Target, the UPF0102 protein HMPREF1484_00109 from Dermabacter: MTITTEVDTRGADTLSTKKLGNLGEDIAADILTRAGYEILERNFSTRHGEIDIVALDGDTLVFIEVKTRRSLVMGSAVEAVDSRKVRKLRTMIGAYFLERSPQHSGVRLDAFGVFVMPGGHVDVTHLKAVGS

Starting design, an 83-residue minibinder: MSAFERVASASPERRRFLESLSPEELEKLQSRMAGFSLGEIDDMLEKALGSERKLEEFLEEAADNPAKFLVLLDLFTAIRRAQ

Structure prediction before any mutation:
């Protein structure tokens, strides 16, 4: 897959775990914006944890969990989000609603995989409506 | 009259909320509630129209039930707009 992003990925395969995660979120945000999403929040803190990206896909309010890791192959699968993680994400969504009182026509939870390969090449996978 | 409308007509407070809904909001809520009993709908309305603290607790309890969670978010949004 050919990936077009404004994010610099040179040397990404050698980054620390923290810097790799930050890069992955930047890549996810860039790709989502190019796909027509409106980014509302990044790294929104609640007492139950942090929401990586909150965005609008049209009138649908989308909460995106970004997973970034190194991979040796193109087309790596995004690991399934287990039920405990999905529950935790929903409690954070509830906290977001109490704090922001957002307008919406629907709510969706997505996973966004960013896979950094040797040489800093990047592959992405966007799974929509996880944990439904 | 739907089950949601019957339960939502049970008090002056609930009737005012029902009257605040656009046709689209009403249809959406009715559709999402179709799988719930009258008692469950009553409980959700009682919690959603109650204190914010009660609603927060209920949202946390509903985190394991996607359908109920979404209904509560929709109710919360509609109630906040009506205020």
């Amino acid at each position: 897959m050919t990936i077009t992003t404004e994010v610099d990925t040179r040397g990404a395969d050698t980054l620390s775990t923290k810097k790799l995660g930050n890069l992955g979120e930047d890549i996810a945000a860039d790709i989502l914006t190019r796909a027509g999403y409106e980014i509302l929040e990044r790294n929104f803190s609640t007492r139950h944890g942090e929401i990586d990206i909150v965005a609008l896909d049209g009138d649908t309010l989308v909460f995106i969990e970004v997973k970034t890791r190194r991979s040796l192959v193109m087309g790596s699968a995004v690991e399934a989000v287990d039920s405990r993680k999905v529950r935790k994400l929903r409690t954070m969504i509830g906290a977001y609603f109490l704090e922001r009182s957002p307008q919406h026509s629907g709510v969706r939870l997505d996973a966004f995989g960013v896979f950094v390969m040797p040489g800093g090449h990047v592959d992405v996978t966007h799974l929509k409506a996880v944990g439904s | 009259m739907s089950a949601f409308e019957r339960v939502a007509s049970a008090s002056p407070e609930r009737r005012r909320f029902l009257e605040s809904l656009s046709p689209e909001e009403l249809e959406k809520l009715q559709s999402r509630m179709a799988g719930f009993s009258l008692g469950e709908i009553d409980d959700m309305l009682e919690k959603a129209l109650g204190s914010e603290r009660k609603l927060e607790e209920f949202l946390e309890e509903a985190a394991d039930n996607p359908a109920k969670f979404l209904v509560l978010l929709d109710l919360f949004t509609a109630i906040r707009r009506a205020q």

The site centred on a target helix with basic R87 and R90 at one end and hydrophobic F97 and L98 toward the other. It was flanked by loops carrying R47, H48, S101 and H104 and by a strand carrying V107. Binder helix 5 presented acidic E56, E60 and D64 to target R47 and R87, while helix 6 laid F69, L73 and F76 along the target helix.

All structures and all shifts in binding were computed, not measured. Each design was made from, and compared with, the best one so far, called the template. Changes always refer to binder residues.

## Design 1: K28->Q/D74->N

With the starting template as the baseline, K28->Q/D74->N lowered predicted affinity. Binder K28 had hydrogen-bonded to the backbone of target S105, and D74 had grazed target H104. The variant could not be placed reliably, so loss of the lysine's bond was only a possible explanation.

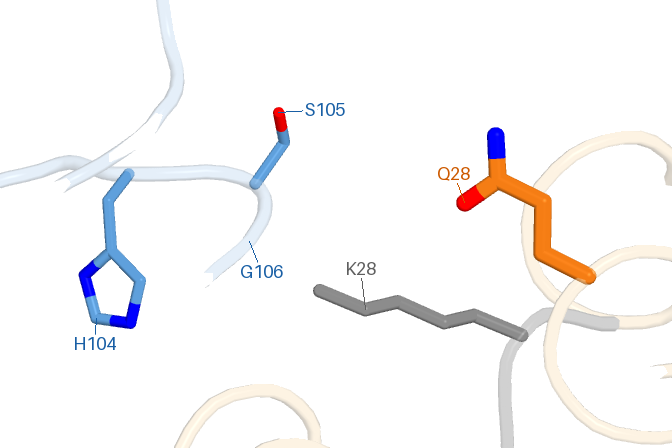
K28->Q near target H104, S105 and G106, with the old side chain gray, the new one orange and target residues blue. Each close-up shows one of several predicted models, with close polar atoms joined by dashes; the text follows the consensus of the predictions, so the two can differ.

## Design 2: A63->T

With A63->T, modelled affinity stayed about where it was. Threonine kept alanine's packing against target R87 and its backbone hydrogen bond to R90, and added packing against R90 and T91. Binder E60 lost its hydrogen bond to target H48, which may have offset the gain. The template kept alanine.

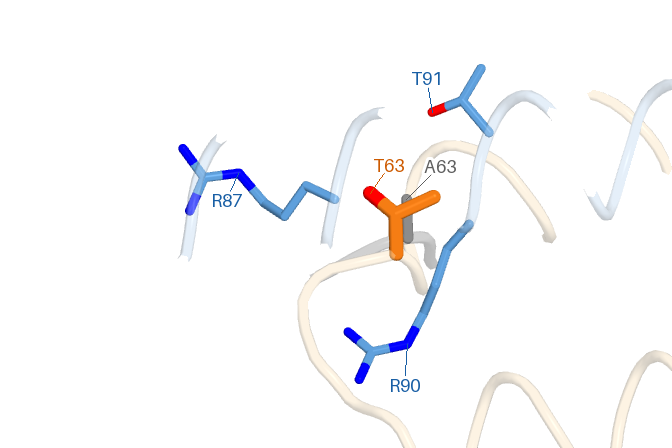
A63->T beside target R87, R90 and T91.

## Design 3: E56->D/E60->D

When E56->D/E60->D was tried, binding dropped sharply in the model. Both glutamates had formed salt bridges with target R47, and E60 had also bonded to target H48 and R87. No dependable pose emerged. Aspartate keeps the charge but is one carbon shorter, so reach, or its poorer fit to helices, may have mattered.

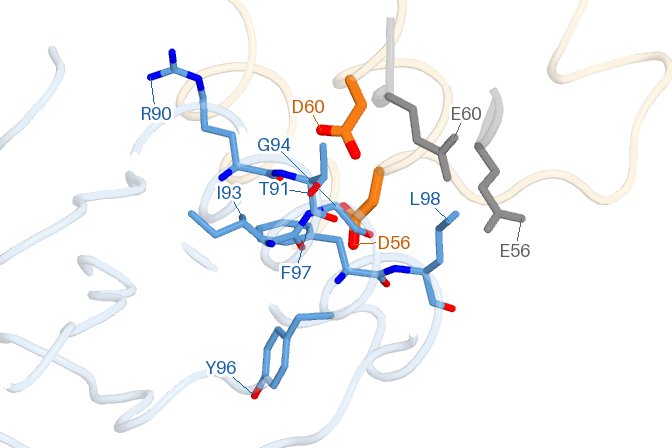
E56->D/E60->D laid onto the template's pose, with target residues including R90, T91, G94 and L98.

## Design 4: E60->S

Following E60->S, the complex showed impaired predicted binding. Glutamate's links to target R47, H48 and R87 gave way to a glancing contact with T91, while binder E56 gained packing against target A95. A short, neutral side chain was probably a poorer match for this basic region.

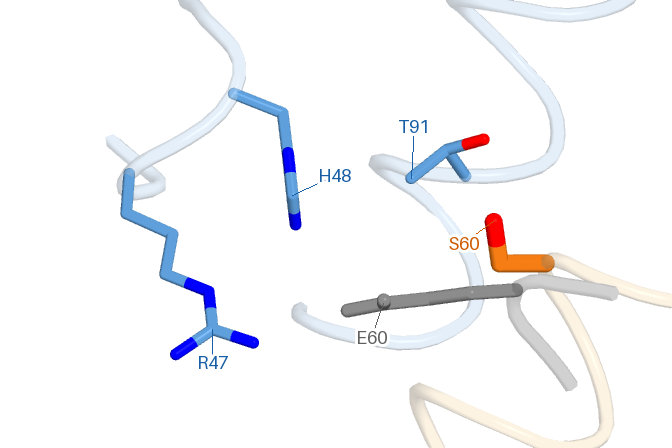
E60->S with target R47, H48 and T91.

## Design 5: L55->Q/R81->T

For the L55->Q/R81->T variant, the computed strength of binding grew. Neither original residue had made a steady contact, whereas Q55 packed against target L98 and T81 brushed target S101. Binder R80 gained packing and a hydrogen bond at target E99. Meanwhile E56 left target L98, and E60 lost its bonds to target R47 and H48, which were evidently dispensable here. Neither change could be credited alone, and both entered the template.

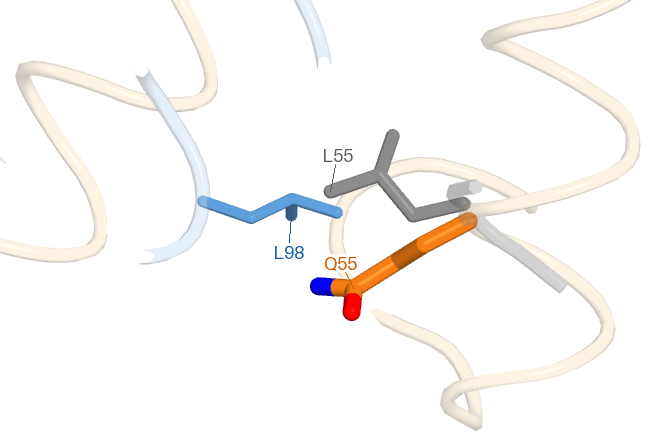
L55->Q beside target L98, with the old binder laid onto the new pose.

## Design 6: Q55->Y/F76->I

Relative to the new template, Q55->Y/F76->I greatly lowered predicted affinity. Binder Q55 had rested on target L98, and F76 on target F97 and L98. The binder adopted a different pose, in which Y55 had no steady partner and I76 met target V130. The phenyl ring may have helped anchor the original arrangement, although its removal was not tested alone.

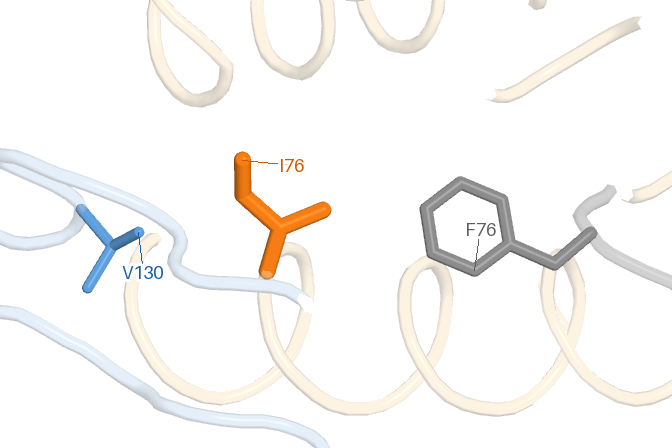
F76->I beside target V130, with the old binder laid onto the new pose.

## Design 7: L59->S/F69->Q

With L59->S/F69->Q, expected affinity fell steeply. In the template, L59 covered target G94 and A95, and F69 lay against target R90 and I93. The variant had no reliable placement. Two polar replacements probably stripped away the nonpolar surface that fitted the middle of the target helix.

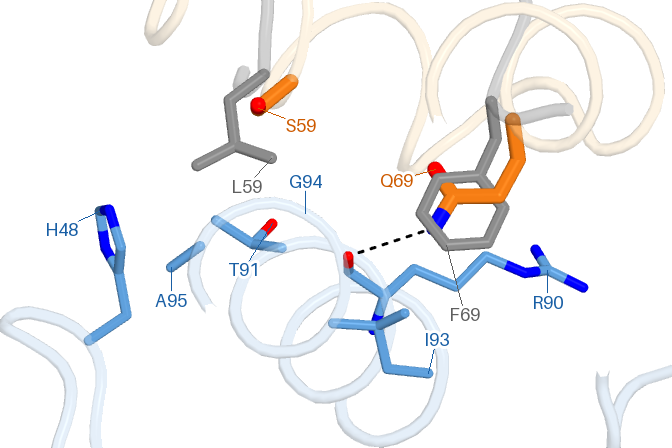
L59->S/F69->Q with target residues including R90, I93, G94 and A95.

## Design 8: A63->N/T77->A

On testing A63->N/T77->A, modelled binding dropped. Binder N63 added hydrogen bonds to target T91 and the R87 backbone. A77 packed against target F97, where threonine had only skimmed F97, S101 and H104. Binder L73 and F76 also gained packing, but hydrogen bonds from E60 to target R87 and from R80 to target L98 disappeared. The new contacts apparently did not make up for those lost.

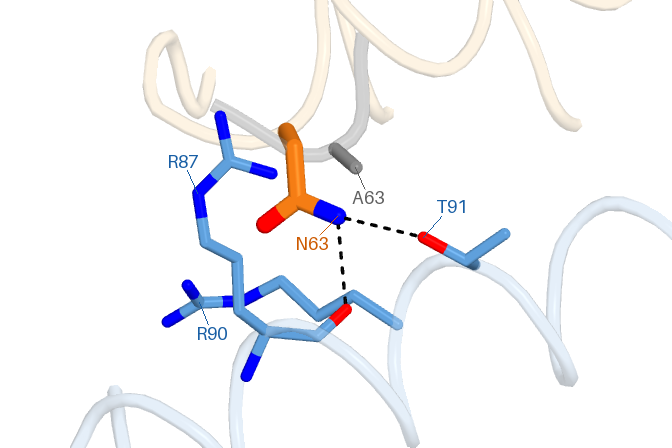
A63->N beside target R87, R90 and T91.

## Design 9: L73->A

Following L73->A, predicted binding was essentially unchanged. Leucine had touched target F97 and V107, while alanine reached only F97. Binder K28 gained a hydrogen bond to the backbone of target H104. A large side chain therefore seemed unnecessary at position 73, though the change was not carried forward.

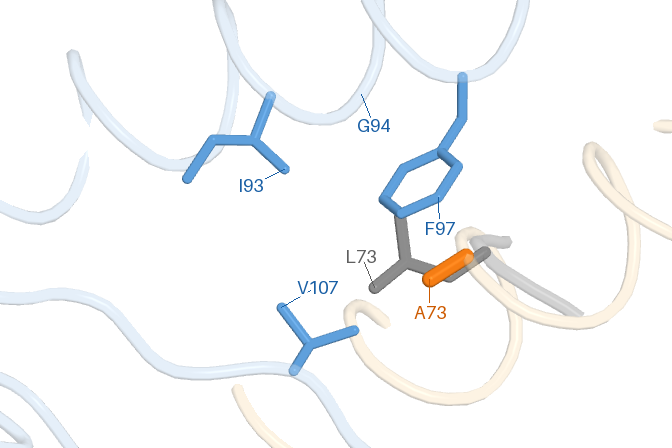
L73->A with target I93, G94, F97 and V107.

## Design 10: E60->D/D64->T

For the E60->D/D64->T variant, computed binding strength shrank markedly. Both original residues had held target R87, E60 through a backbone hydrogen bond and D64 through packing and a salt bridge. No trustworthy pose was obtained. Shortening one acid and removing the other plausibly left this arginine poorly paired.

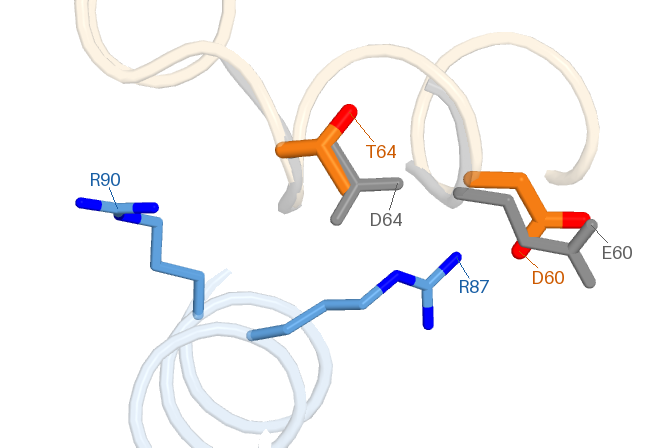
E60->D/D64->T laid onto the template's pose, with target R87 and R90.

## Design 11: D64->L/F69->Y

Against the template, D64->L/F69->Y lowered predicted affinity by a wide margin. Binder L64 still packed against target R87 but could not form the salt bridge, and E60 lost its backbone bond to the same arginine. Y69 retained contact with target R90 but not I93. Lost charge pairing, lost hydrophobic packing or both could have been responsible.

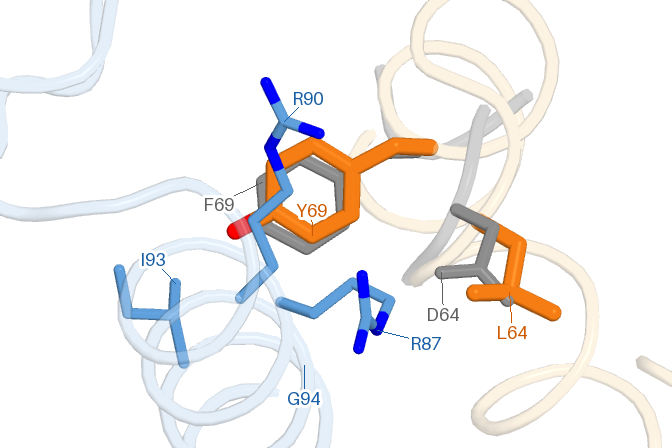
D64->L/F69->Y with target R87, R90, I93 and G94.

## Design 12: F76->Y/R80->E

With F76->Y/R80->E, modelled affinity fell sharply. Tyrosine preserved the packing against target F97 and L98. Binder R80 had hydrogen-bonded to target S101 and the backbone of L98 and E99, whereas E80 merely rested against S101. Glutamate cannot donate hydrogen bonds to backbone carbonyls, a likely cost, although a penalty from tyrosine could not be excluded.

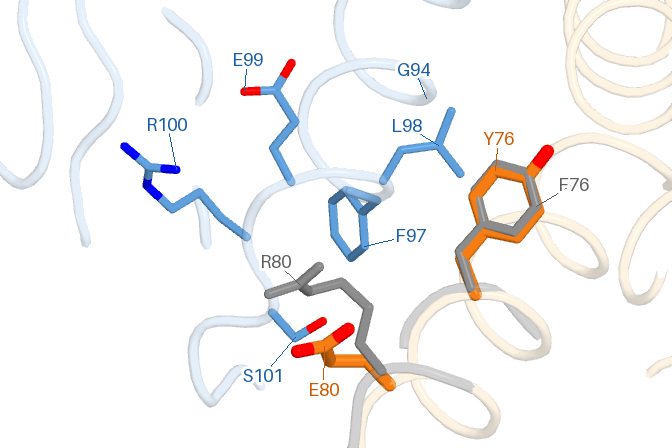
F76->Y/R80->E with target residues including F97, L98, E99 and S101.

## Design 13: E60->R

When E60->R was tried, binding dropped steeply in the model. The template's E60 made only a backbone hydrogen bond to target R87, and the variant could not be positioned with confidence, so the contacts did not explain the loss. Repulsion between the new arginine and the basic target surface was a reasonable inference.

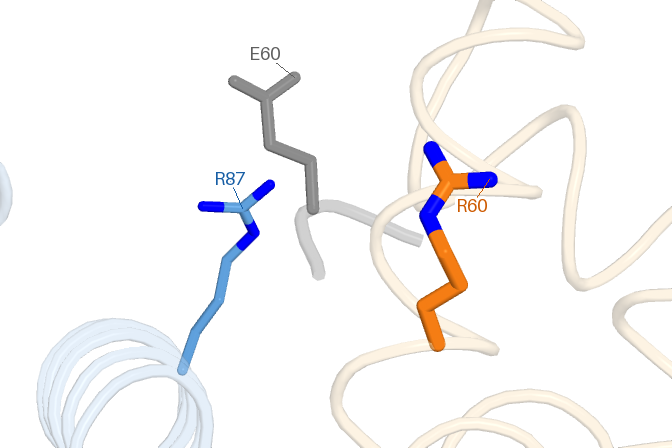
E60->R laid onto the template's pose, beside target R87.

## Design 14: E56->D/F69->R

Following E56->D/F69->R, the complex showed severely impaired predicted binding. Binder D56 kept glutamate's salt bridge with target R47 and hydrogen bond to H48. R69 lost the contact with target I93 and brought a positive charge close to target R90. The pose shifted, separating L73 from target V107 and breaking the bond from R80 to target L98. These contacts suggested position 69 as the larger problem, without isolating it.

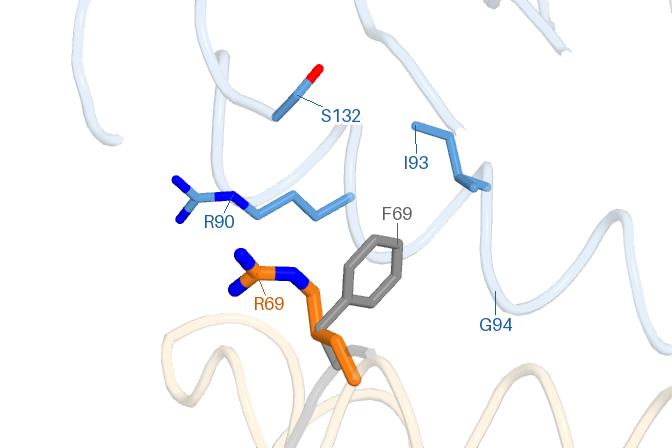
F69->R with target R90, I93, G94 and S132.

## Design 15: L59->I/R80->N

For the L59->I/R80->N variant, the expected strength of binding grew. Leucine had covered target G94 and A95, while the branched isoleucine spanned T91, G94 and L98 on successive helical turns. Binder N80 gave up arginine's bonds to target E99 and S101 and bonded to the backbone of F97 and L98. Better packing or a compact hydrogen-bond donor could each have helped. Both changes joined the template.

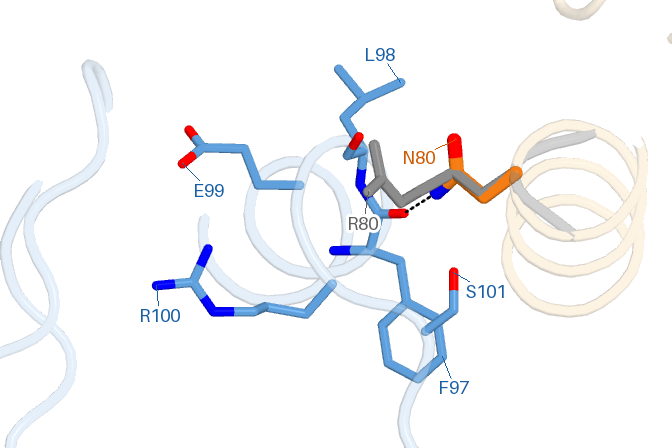
R80->N with target F97, L98, E99, R100 and S101.

## Design 16: A63->R/L73->M

With the updated template as the baseline, A63->R/L73->M greatly reduced computed affinity. Binder A63 had sat against target R87 and R90, and L73 against target F97 and V107. The variant yielded no credible pose. A bulky cation beside two target arginines was the likelier cause, but methionine was not tested separately.

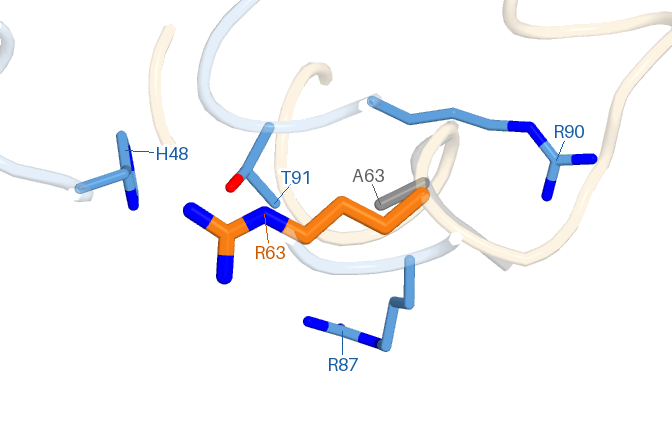
A63->R laid onto the template's pose, with target H48, R87, R90 and T91.

## Design 17: E56->R/E60->D

With E56->R/E60->D, predicted affinity fell a long way. In this template, E56 packed against and hydrogen-bonded to target H48, and E60 had a salt bridge as well as its backbone bond with target R87. The pose shifted and neither replacement held a steady contact. Reversing one charge and shortening the other side chain probably loosened helix 5 from the basic surface.

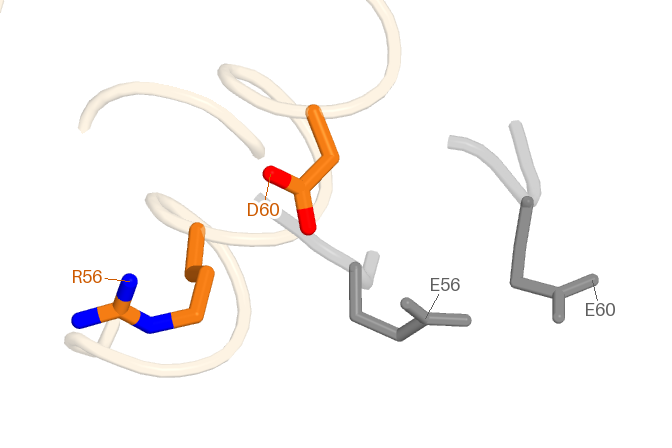
E56->R/E60->D, with the old binder laid onto the new pose and no target residue near enough to draw.

## Design 18: F69->Y/L73->S

On testing F69->Y/L73->S, modelled binding dropped heavily. Binder Y69 kept the packing against target R90 and I93, and S73 touched target F97 but not V107. Alanine had lost V107 without penalty, so the contacts offered little explanation. Placing hydroxyl groups in a nonpolar interface may have been costly at either position.

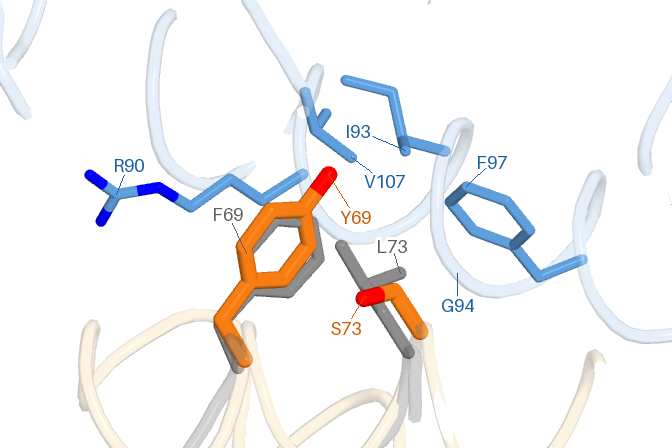
F69->Y/L73->S with target R90, I93, G94, F97 and V107.

## Design 19: L73->V

Following L73->V, the complex showed improved predicted binding. Valine kept the contact with target F97 and gave up that with V107, so no new contact accounted for the gain. Being nonpolar and intermediate in size between alanine and leucine, it may have fitted beside F97 better than either. The change was retained.

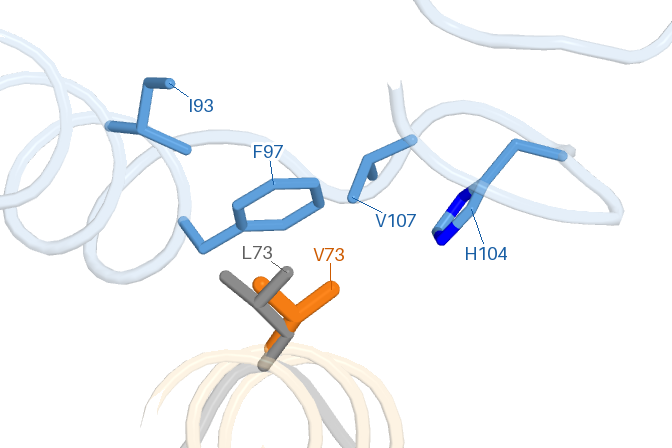
L73->V with target I93, F97, H104 and V107.

## Final design and preferences of the site

Design 19 was the best overall, with far stronger predicted binding than the start and a confidently modelled interface. It carried L55->Q/L59->I/L73->V/R80->N/R81->T.

Final sequence: MSAFERVASASPERRRFLESLSPEELEKLQSRMAGFSLGEIDDMLEKALGSERKQEEFIEEAADNPAKFLVLVDLFTAINTAQ

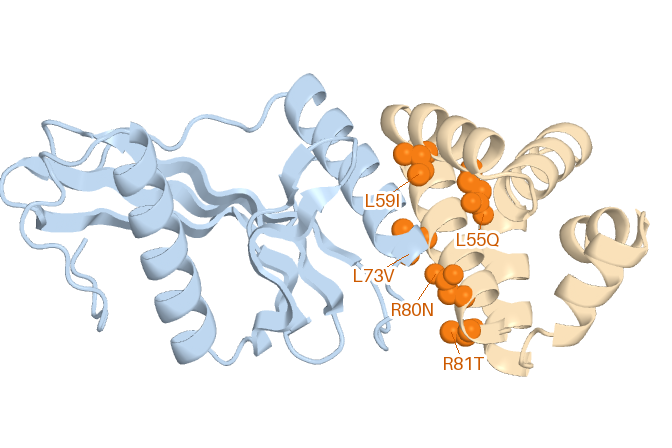
The final complex, with the target pale blue, the binder pale orange and side chains that differ from the start as orange spheres.

At the basic end of the site, the predictions favored acidic binder residues: E56 against target R47 and H48, and E60 and D64 in salt bridges with target R87. The evidence was clearest for glutamate at 60, where serine and arginine each weakened predicted binding on their own. Binder position 63, close against target R87 and R90, suited a small residue, either alanine or threonine.

Along the target helix, the predictions favored a nonpolar binder face: I59 against target T91, G94 and L98, F69 against target R90 and I93, V73 against target F97, and F76 against target F97 and L98. At its edge, binder Q55 packed against target L98 and N80 hydrogen-bonded to the backbone of target F97. Of the retained changes, only valine at 73 was shown to help alone.

The predictions disfavored arginine at binder positions 56, 60, 63 and 69, shortening or removal of the acids, polar groups at 59, 69 and 73, loss of the ring at 76, and an acid at 80. Most of these came from paired changes, so the share of each position remained an inference.